Student: I want to understand the surface this binder covers. The target is a TetR family transcriptional regulator from bacteria, and the binder is a 63-residue minibinder. Here are the two sequences.
Target sequence: MSAKDKRRRILDAAVQVFSRNGFFNSKVAHVAREAGVADGTIYLYFKNKEDLLIQVFIDTMETALSKQQAALEGITDPVEKLQSFIHVHFDVVKATPNLAEVLTVELRQSSKFMRGSDLRLFGQYLGVIARIIEEGQEIGVFSRLVNPRTGARAVFGALDELQLEWATSDPAQPVSEVCGNLVELLLNGLRAR
Starting binder sequence: GDDDDARRVLARAFAALTMGYRALLELRRLRDEDDDEETRRRRETALSLISYFLSEYVSIMSS

The two are predicted to dock like this:
Amino acid sequence: MSAKDKRRRILDAAVQVFSRNGFFNSKVAHVAREAGVADGTIYLYFKNKEDLLIQVFIDTMETALSKQQAALEGITDPVEKLQSFIHVHFDVVKATPNLAEVLTVELRQSSKFMRGSDLRLFGQYLGVIARIIEEGQEIGVFSRLVNPRTGARAVFGALDELQLEWATSDPAQPVSEVCGNLVELLLNGLRAR
Amino acid sequence: GDDDDARRVLARAFAALTMGYRALLELRRLRDEDDDEETRRRRETALSLISYFLSEYVSIMSS
């Protein structure tokens, strides 16, 4: 069995163990047993349990990004893609306890702390949005005056801020209203018709 | 249709992971802070959220 094969088995096992037990209740020994490797073998590939969680998450995120890009190929309308992308993000926030603590974190300095694989992952995430913008520009439904990369960052920033505001409001607005307002702003701007 | 449902499931799973990504960025930021009780608590919260969203992804993709 190659080192690459063993690392893959450990990552797959860690996904199952962490998702079942949570990070703090999980032990490296449980991951080793699930992967069919000796306990010490884990430490040949990963520094500690925290490093294992981080690498599992990055690997899972990369896989999810690829699948999301492939799934969007099935939607032909870039306006629908944008609306769906935004709506789904608010649904996840609505369903998530204790998210406000993470959302109050100042993400504006995130690029300061990013490293090689993190930079690639964040770029891939923005790439999903940028591709939607590019598709709309190609068929003439979105303005060509907007650089797709700049537009993607603006969409991300608006999602970030509005999700934080929504998650910390008391009483919270209906998520459909916040989402609809953002979609209206992005598609039609502020100019009256 | 079946294709629309599959896309919706995948989109939910992806959105869950983007929230976990925020927690990862926080964990990275906290690495450069002093190791005091508050920093340790915030680190534990970030790790818990990363694990939570990973679990959400697995659950969604299994349905």

Tutor: Proteins of this family are typically DNA-binding repressors built from helices. The surface here is a broad, mostly nonpolar groove between target helices. One side is lined by Phe18, Phe23, Leu53, Ile54 and Phe57, the middle by Met61, Ala64, His89 and Val92, and the far side by Leu99, Val102, Leu103, Phe122 and Tyr125. Charged residues such as Lys67, Glu106 and Asp160 dot the rim. The binder lays two helices into it. Structures and binding outcomes here are all computed; nothing has been measured.

Student: Start with helix 1 of the binder. Would ordering alanine 23 to glycine give me a better binder than the parent sequence?

Tutor: No, a worse binder is predicted. Ala23 only grazes the target's Val102, and Gly23 touches nothing steadily. Other contacts go too, including Phe14 on the target's Phe85 and the salt bridge from Arg41 to the target's Glu101. Glycine makes helices more flexible, which may be why the loss spreads beyond one methyl group. The parent sequence stays as it was.

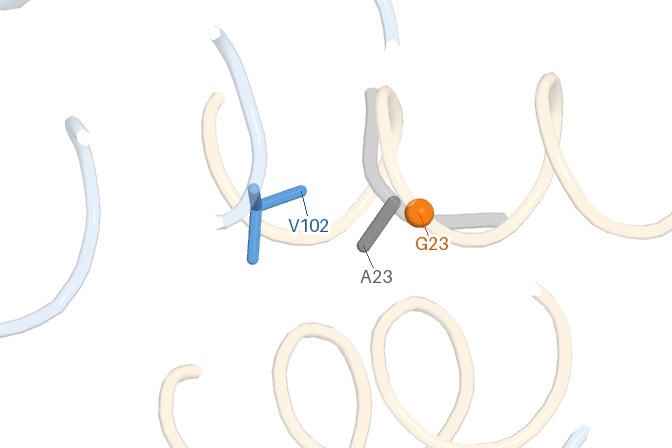
Alanine 23 to glycine beside the target's Val102, with the old side chain gray, the new one orange and target residues blue. Only one of the repeated predictions is pictured each time, with dashes for its possible hydrogen bonds; the text follows the consensus of the predictions, so the two can differ.

Student: I need a binder at least as good as the parent sequence. Does the variant with threonine 18 to serine, also in helix 1, clear that bar?

Tutor: Yes, it is predicted to match it. Thr18 hydrogen-bonds to the target's His89 and rests on Met61 and Tyr125. Ser18 keeps the hydrogen bond and the Tyr125 contact but gives up Met61. The shared hydroxyl probably preserves most of what matters. With no gain predicted, the parent sequence keeps Thr18.

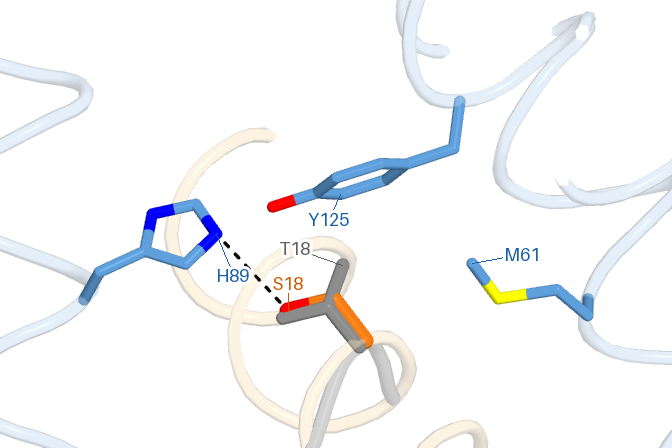
Threonine 18 to serine near the target's Met61, His89 and Tyr125.

Student: Next, a double variant: alanine 16 to tryptophan in helix 1 and methionine 61 to lysine near the end of helix 2. Classify the effect on interface affinity: enhancing, neutral or detrimental?

Tutor: Detrimental, by a large predicted margin. Ala16 lightly touches the target's Val92, while Trp16 presses against Val92 and Thr96. The binder's Met61 sits near the target's Lys67, so Lys61 brings two positive charges together. That repulsion is a plausible cost, as is the bulk of tryptophan, but the pair was tried together and neither can be blamed alone. Both substitutions are dropped.

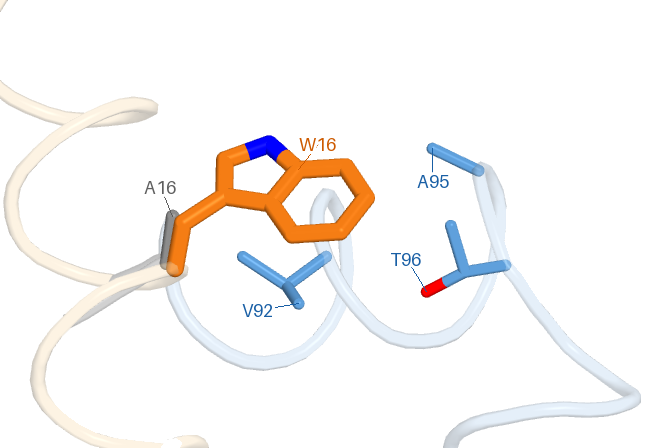
Alanine 16 to tryptophan near the target's Val92, Ala95 and Thr96.

Student: Please let me know whether leucine 25 to methionine, in helix 1, tends to improve or spoil binding to the target.

Tutor: It tends to improve it, according to the predictions. Leu25 packs against the target's Met114 alone. Met25 reaches Leu107 and Asp118 as well, and its longer, flexible, still nonpolar side chain is the likely reason. Met25 is carried forward into the parent sequence.

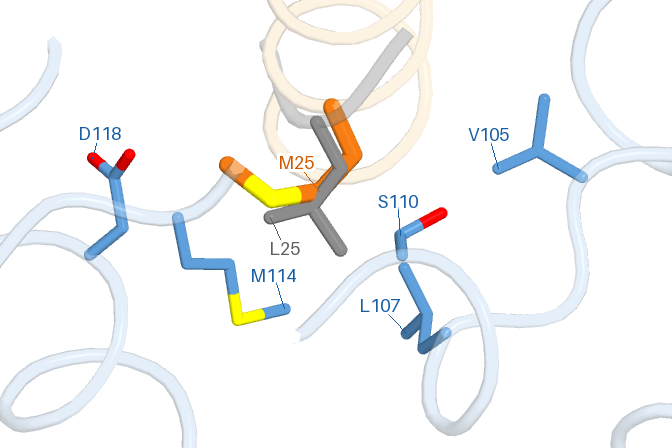
Leucine 25 to methionine among the target's Val105, Leu107, Ser110, Met114 and Asp118.

Student: Any binding benefit from leucine 10 to arginine combined with aspartate 32 to proline, both in helix 1?

Tutor: None; the pair is a large predicted liability. Leu10 packs on the target's Lys67 and Gln68, whereas Arg10 just brushes Gln68 and Ala71. Asp32 rests on the target's Phe113, and Pro32 has no lasting contact. Arginine near Lys67 is unfavorable in charge, and proline can disturb a helix, but this variant can't separate the two. The parent sequence is unchanged.

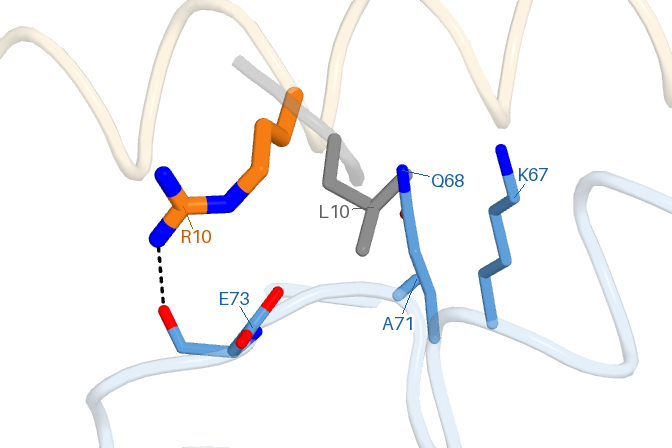
Leucine 10 to arginine near the target's Lys67, Gln68, Ala71 and Glu73.

Student: Back to the methionine we carried forward. Would ordering methionine 25 to arginine give me a better binder?

Tutor: No, a worse one is expected. Met25 covers the target's Leu107, Met114 and Asp118; Arg25 makes only faint contact with Met114 and Phe156. A charged side chain is probably a poor replacement where the partners are largely nonpolar, even with Asp118 nearby. Met25 stays.

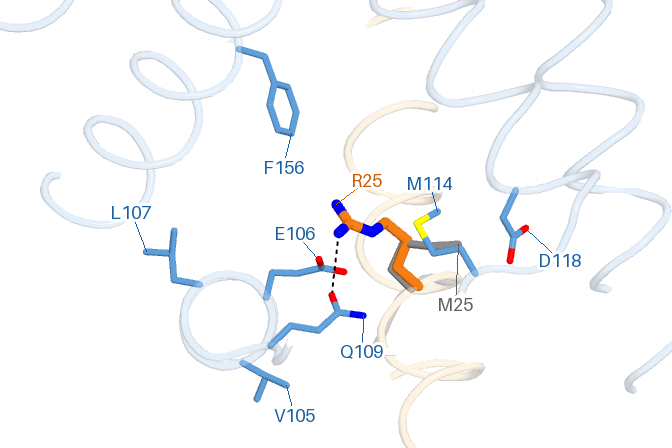
Methionine 25 to arginine, with the target's Val105, Glu106, Leu107, Gln109, Met114, Asp118 and Phe156.

Student: Now helix 2. Does the variant with threonine 45 to histidine and phenylalanine 53 to arginine at least equal the parent sequence?

Tutor: No, it is predicted to fall far short. Phe53 packs on the target's Val92, Thr96 and Leu99, and Arg53 keeps only Thr96, through a hydrogen bond. At position 45, slight contact with Asn98 and Glu101 becomes slight contact with Glu106. Swapping an aromatic ring for a charge in a nonpolar pocket looks costly, though the two substitutions came together. Neither is kept.

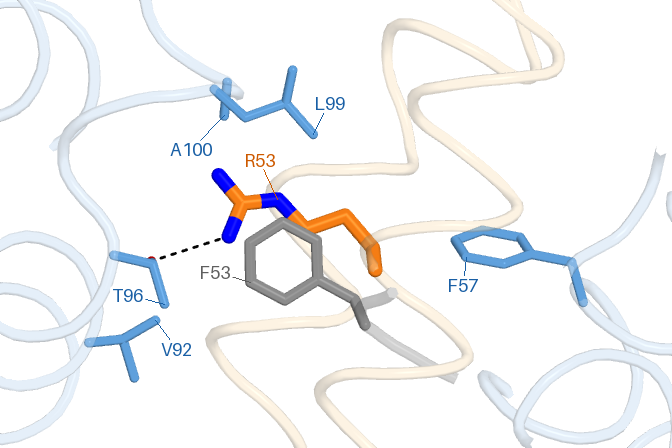
Phenylalanine 53 to arginine near the target's Phe57, Val92, Thr96, Leu99 and Ala100.

Student: How would you classify methionine 19 to phenylalanine in helix 1 with leucine 54 to serine in helix 2: enhancing, neutral or detrimental?

Tutor: Detrimental, and strongly so in the predictions. Met19 packs on the target's Val92 and Leu99, and Phe19 adds His89, Val93, Leu103 and Gln163. Leu54, though, packs on Phe18, Val56 and Thr60, while Ser54 has only faint contacts. The loss of nonpolar surface at 54 may outweigh the gain at 19, but the pairing leaves that unproven. The parent sequence holds.

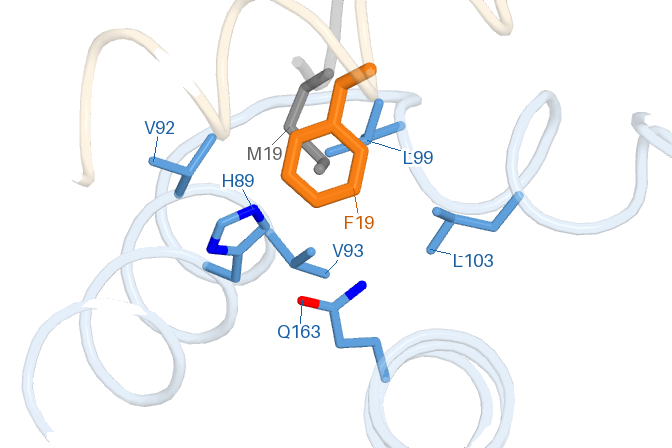
Methionine 19 to phenylalanine beside the target's His89, Val92, Val93, Leu99, Leu103 and Gln163.

Student: Does glycine 20 to leucine, in helix 1, tend to improve or spoil binding?

Tutor: It tends to spoil it, with a large predicted drop. Gly20 lies close against the target's Phe57. With Leu20, the computation finds no dependable placement of the binder, so there are no new contacts to interpret. A likely reason is that the larger side chain has no room there. Gly20 remains.

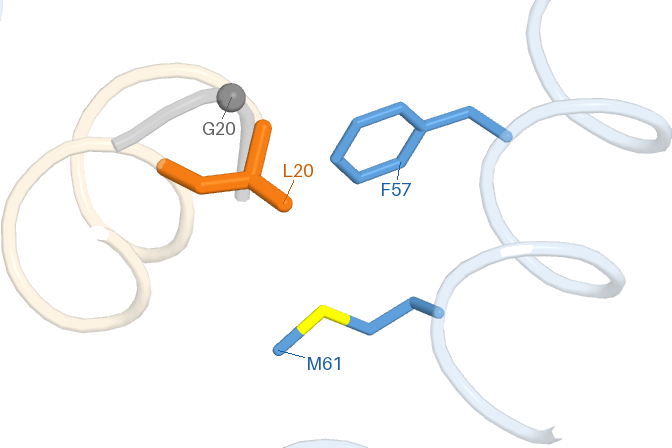
Glycine 20 to leucine, laid onto the earlier design's pose, near the target's Phe57 and Met61.

Student: Any binding benefit from arginine 43 to lysine in helix 2?

Tutor: No benefit and no harm, as predicted. Arg43 forms a salt bridge with the target's Glu50, and Lys43 has no steady contact, though it keeps the positive charge. The salt bridge therefore seems to contribute little. The parent sequence keeps Arg43.

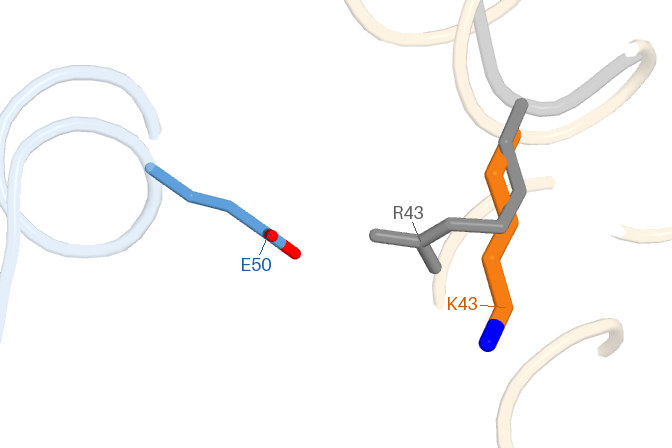
Arginine 43 to lysine near the target's Glu50.

Student: Position 53 again, this time by itself. Would ordering phenylalanine 53 to glycine give me a better binder?

Tutor: No, a far worse binder is predicted. Phe53's contacts with the target's Val92, Thr96 and Leu99 all vanish, since glycine has no side chain to make them. As a lone substitution, this ties a large loss to position 53 itself. Phe53 stays.

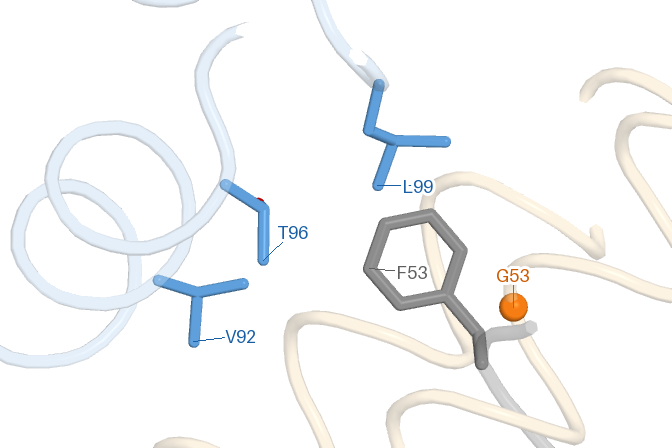
Phenylalanine 53 to glycine beside the target's Val92, Thr96 and Leu99.

Student: And position 10 alone: does the leucine 10 to alanine variant hold level with the parent sequence?

Tutor: No, it falls short in the predictions. Leu10 packs on the target's Lys67 and Gln68; Ala10 merely skims them and Ala71. The shorter side chain probably covers too little surface, including the nonpolar stretch of Lys67. Leu10 is retained.

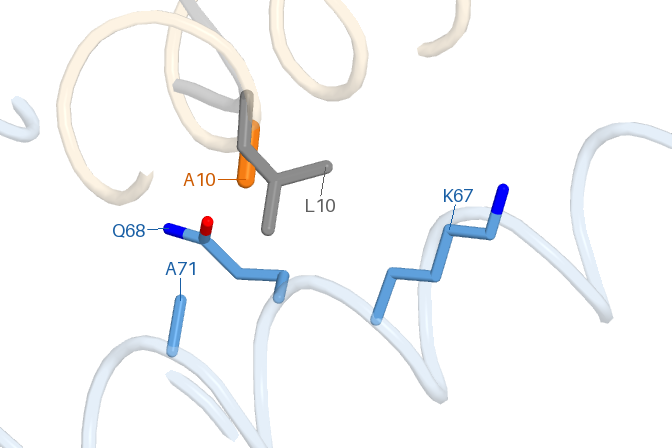
Leucine 10 to alanine near the target's Lys67, Gln68 and Ala71.

Student: Classify tyrosine 21 to leucine, in helix 1: enhancing, neutral or detrimental?

Tutor: Enhancing, by prediction. Tyr21 packs on the target's Phe57, Leu121 and Phe122, and its side chain hydrogen-bonds to the backbone of Asp118. Leu21 gives up that hydrogen bond, keeps all three packing contacts and adds Tyr125. A compact nonpolar side chain seems to suit these greasy neighbors better. Leu21 joins Met25 in the parent sequence.

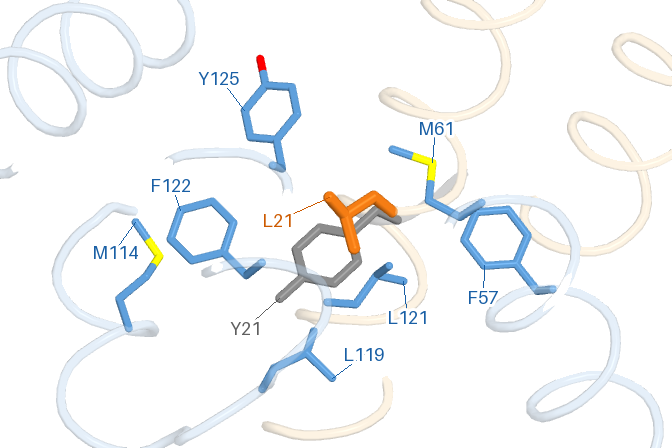
Tyrosine 21 to leucine among the target's Phe57, Met61, Met114, Leu119, Leu121, Phe122 and Tyr125.

Student: Does alanine 15 to valine together with threonine 18 to methionine, both in helix 1, improve or spoil binding?

Tutor: It tends to spoil it, the predictions say. Val15 keeps Ala15's contacts with the target's Val88 and Val92 and adds His89. Met18 keeps Tyr125 and trades His89 for Phe122. Contacts are largely maintained, so they don't explain the loss, and the pair can't be split. Ala15 and Thr18 stay.

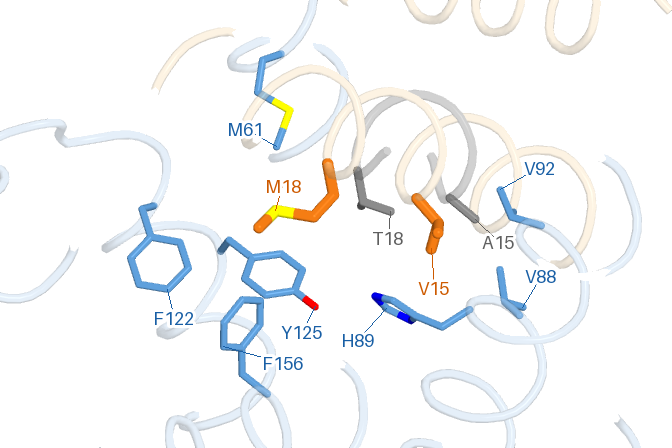
Alanine 15 to valine and threonine 18 to methionine, with the target's Met61, Val88, His89, Val92, Phe122, Tyr125 and Phe156.

Student: Any benefit from methionine 19 to proline in helix 1 with serine 55 to leucine in helix 2?

Tutor: Yes, a predicted benefit. Met19 packs on the target's Ala100 and Leu103, while Pro19 moves to Val92. Ser55 touches Ser19 and hydrogen-bonds to its backbone; Leu55 loses that bond but packs on both Phe18 and Ser19. Leucine's added nonpolar surface may help, whereas proline inside a helix is usually a risk, so its part is unclear. Only the pair has support, and both are carried forward.

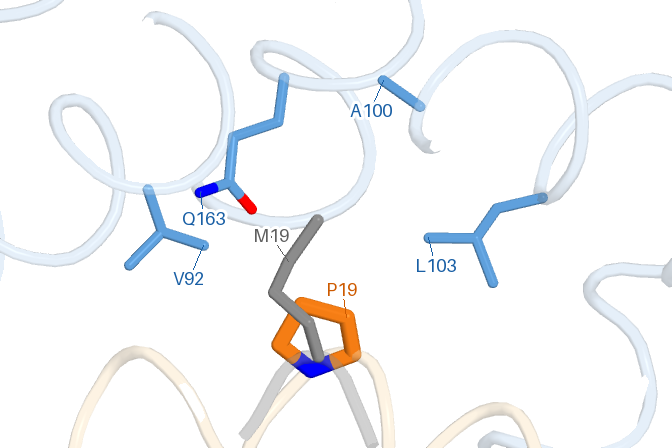
Methionine 19 to proline near the target's Val92, Ala100, Leu103 and Gln163.

Student: Would ordering leucine 49 to aspartate, in helix 2, give me a better binder?

Tutor: No, a far worse one is predicted. Leu49 packs on the target's Leu99, Val102, Leu103 and Leu107. With Asp49, no trustworthy arrangement of the complex emerges, so its contacts can't be read. A negative charge placed among four nonpolar residues is the probable problem. Leu49 stays.

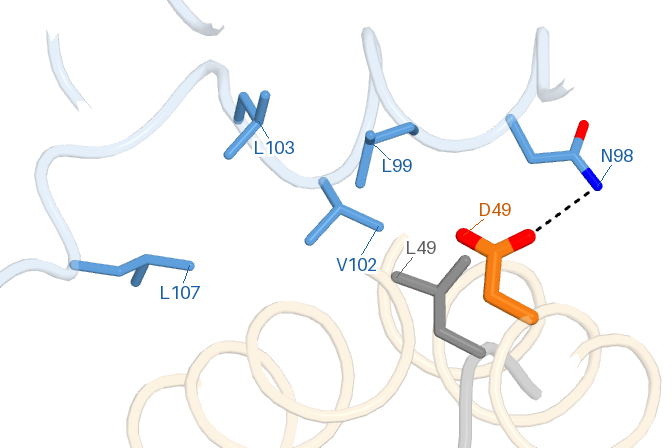
Leucine 49 to aspartate near the target's Asn98, Leu99, Val102, Leu103 and Leu107.

Student: Does glutamate 26 to leucine, in helix 1, at least match the parent sequence?

Tutor: No, it is predicted to be worse. Glu26 packs on the target's Leu107, while Leu26 shifts to Glu106. A nonpolar side chain against an acidic one may gain little, but Arg29 and Arg43 pick up new polar contacts, so the contacts explain the loss only partly. Glu26 is kept.

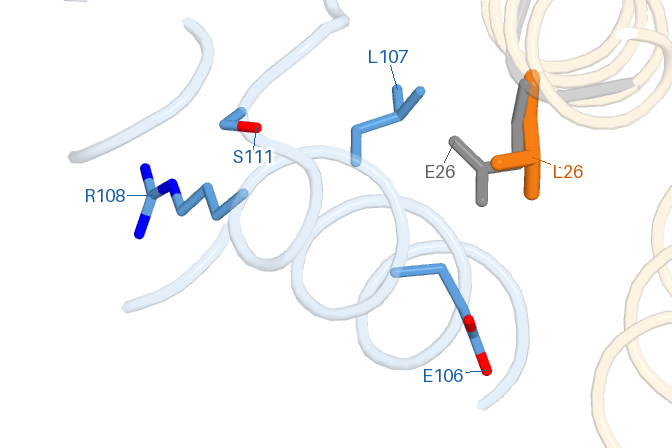
Glutamate 26 to leucine near the target's Glu106, Leu107, Arg108 and Ser111.

Student: So which sequence is the overall best?

Tutor: The parent sequence as it now stands, with Pro19, Leu21, Met25 and Leu55. It is predicted to bind far better than the starting design.
Final binder sequence: GDDDDARRVLARAFAALTPGLRALMELRRLRDEDDDEETRRRRETALSLISYFLLEYVSIMSS

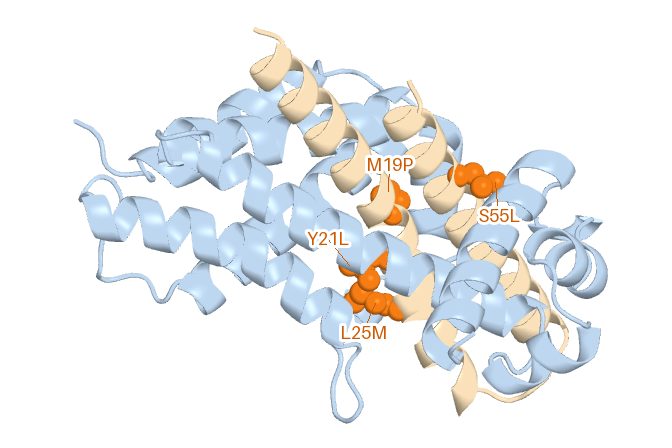
The whole final complex, target pale blue and binder pale orange, with side chains that differ from the start as orange spheres.

Student: What does this target want from a binder?

Tutor: Above all, the predictions favor nonpolar side chains that fill the groove. Position 53 wants its phenylalanine against Val92, Thr96 and Leu99: glycine alone is very costly, and arginine fails in a pair. Position 49 wants leucine, not a charge. Position 10 favors leucine over alanine, and arginine there did badly alongside Pro32.

Shape matters as well. Position 25 favors methionine over leucine, and arginine is worse than methionine. Position 21 prefers leucine to tyrosine, even at the cost of a hydrogen bond. Position 20 should stay glycine, and position 23 favors alanine over glycine.

Greasier isn't always better, though. Position 26 favors glutamate over leucine, and position 18 accepts threonine or serine, while methionine there lost ground together with Val15. Position 43 tolerates arginine or lysine.

Some lessons remain tied to pairs. Pro19 and Leu55 are favored together, with no separate credit. Ser54 came with Phe19, and Trp16 with Lys61, so blame is shared, though avoiding extra positive charge near Lys67 is sensible. Whether any of these designs really binds is still unknown.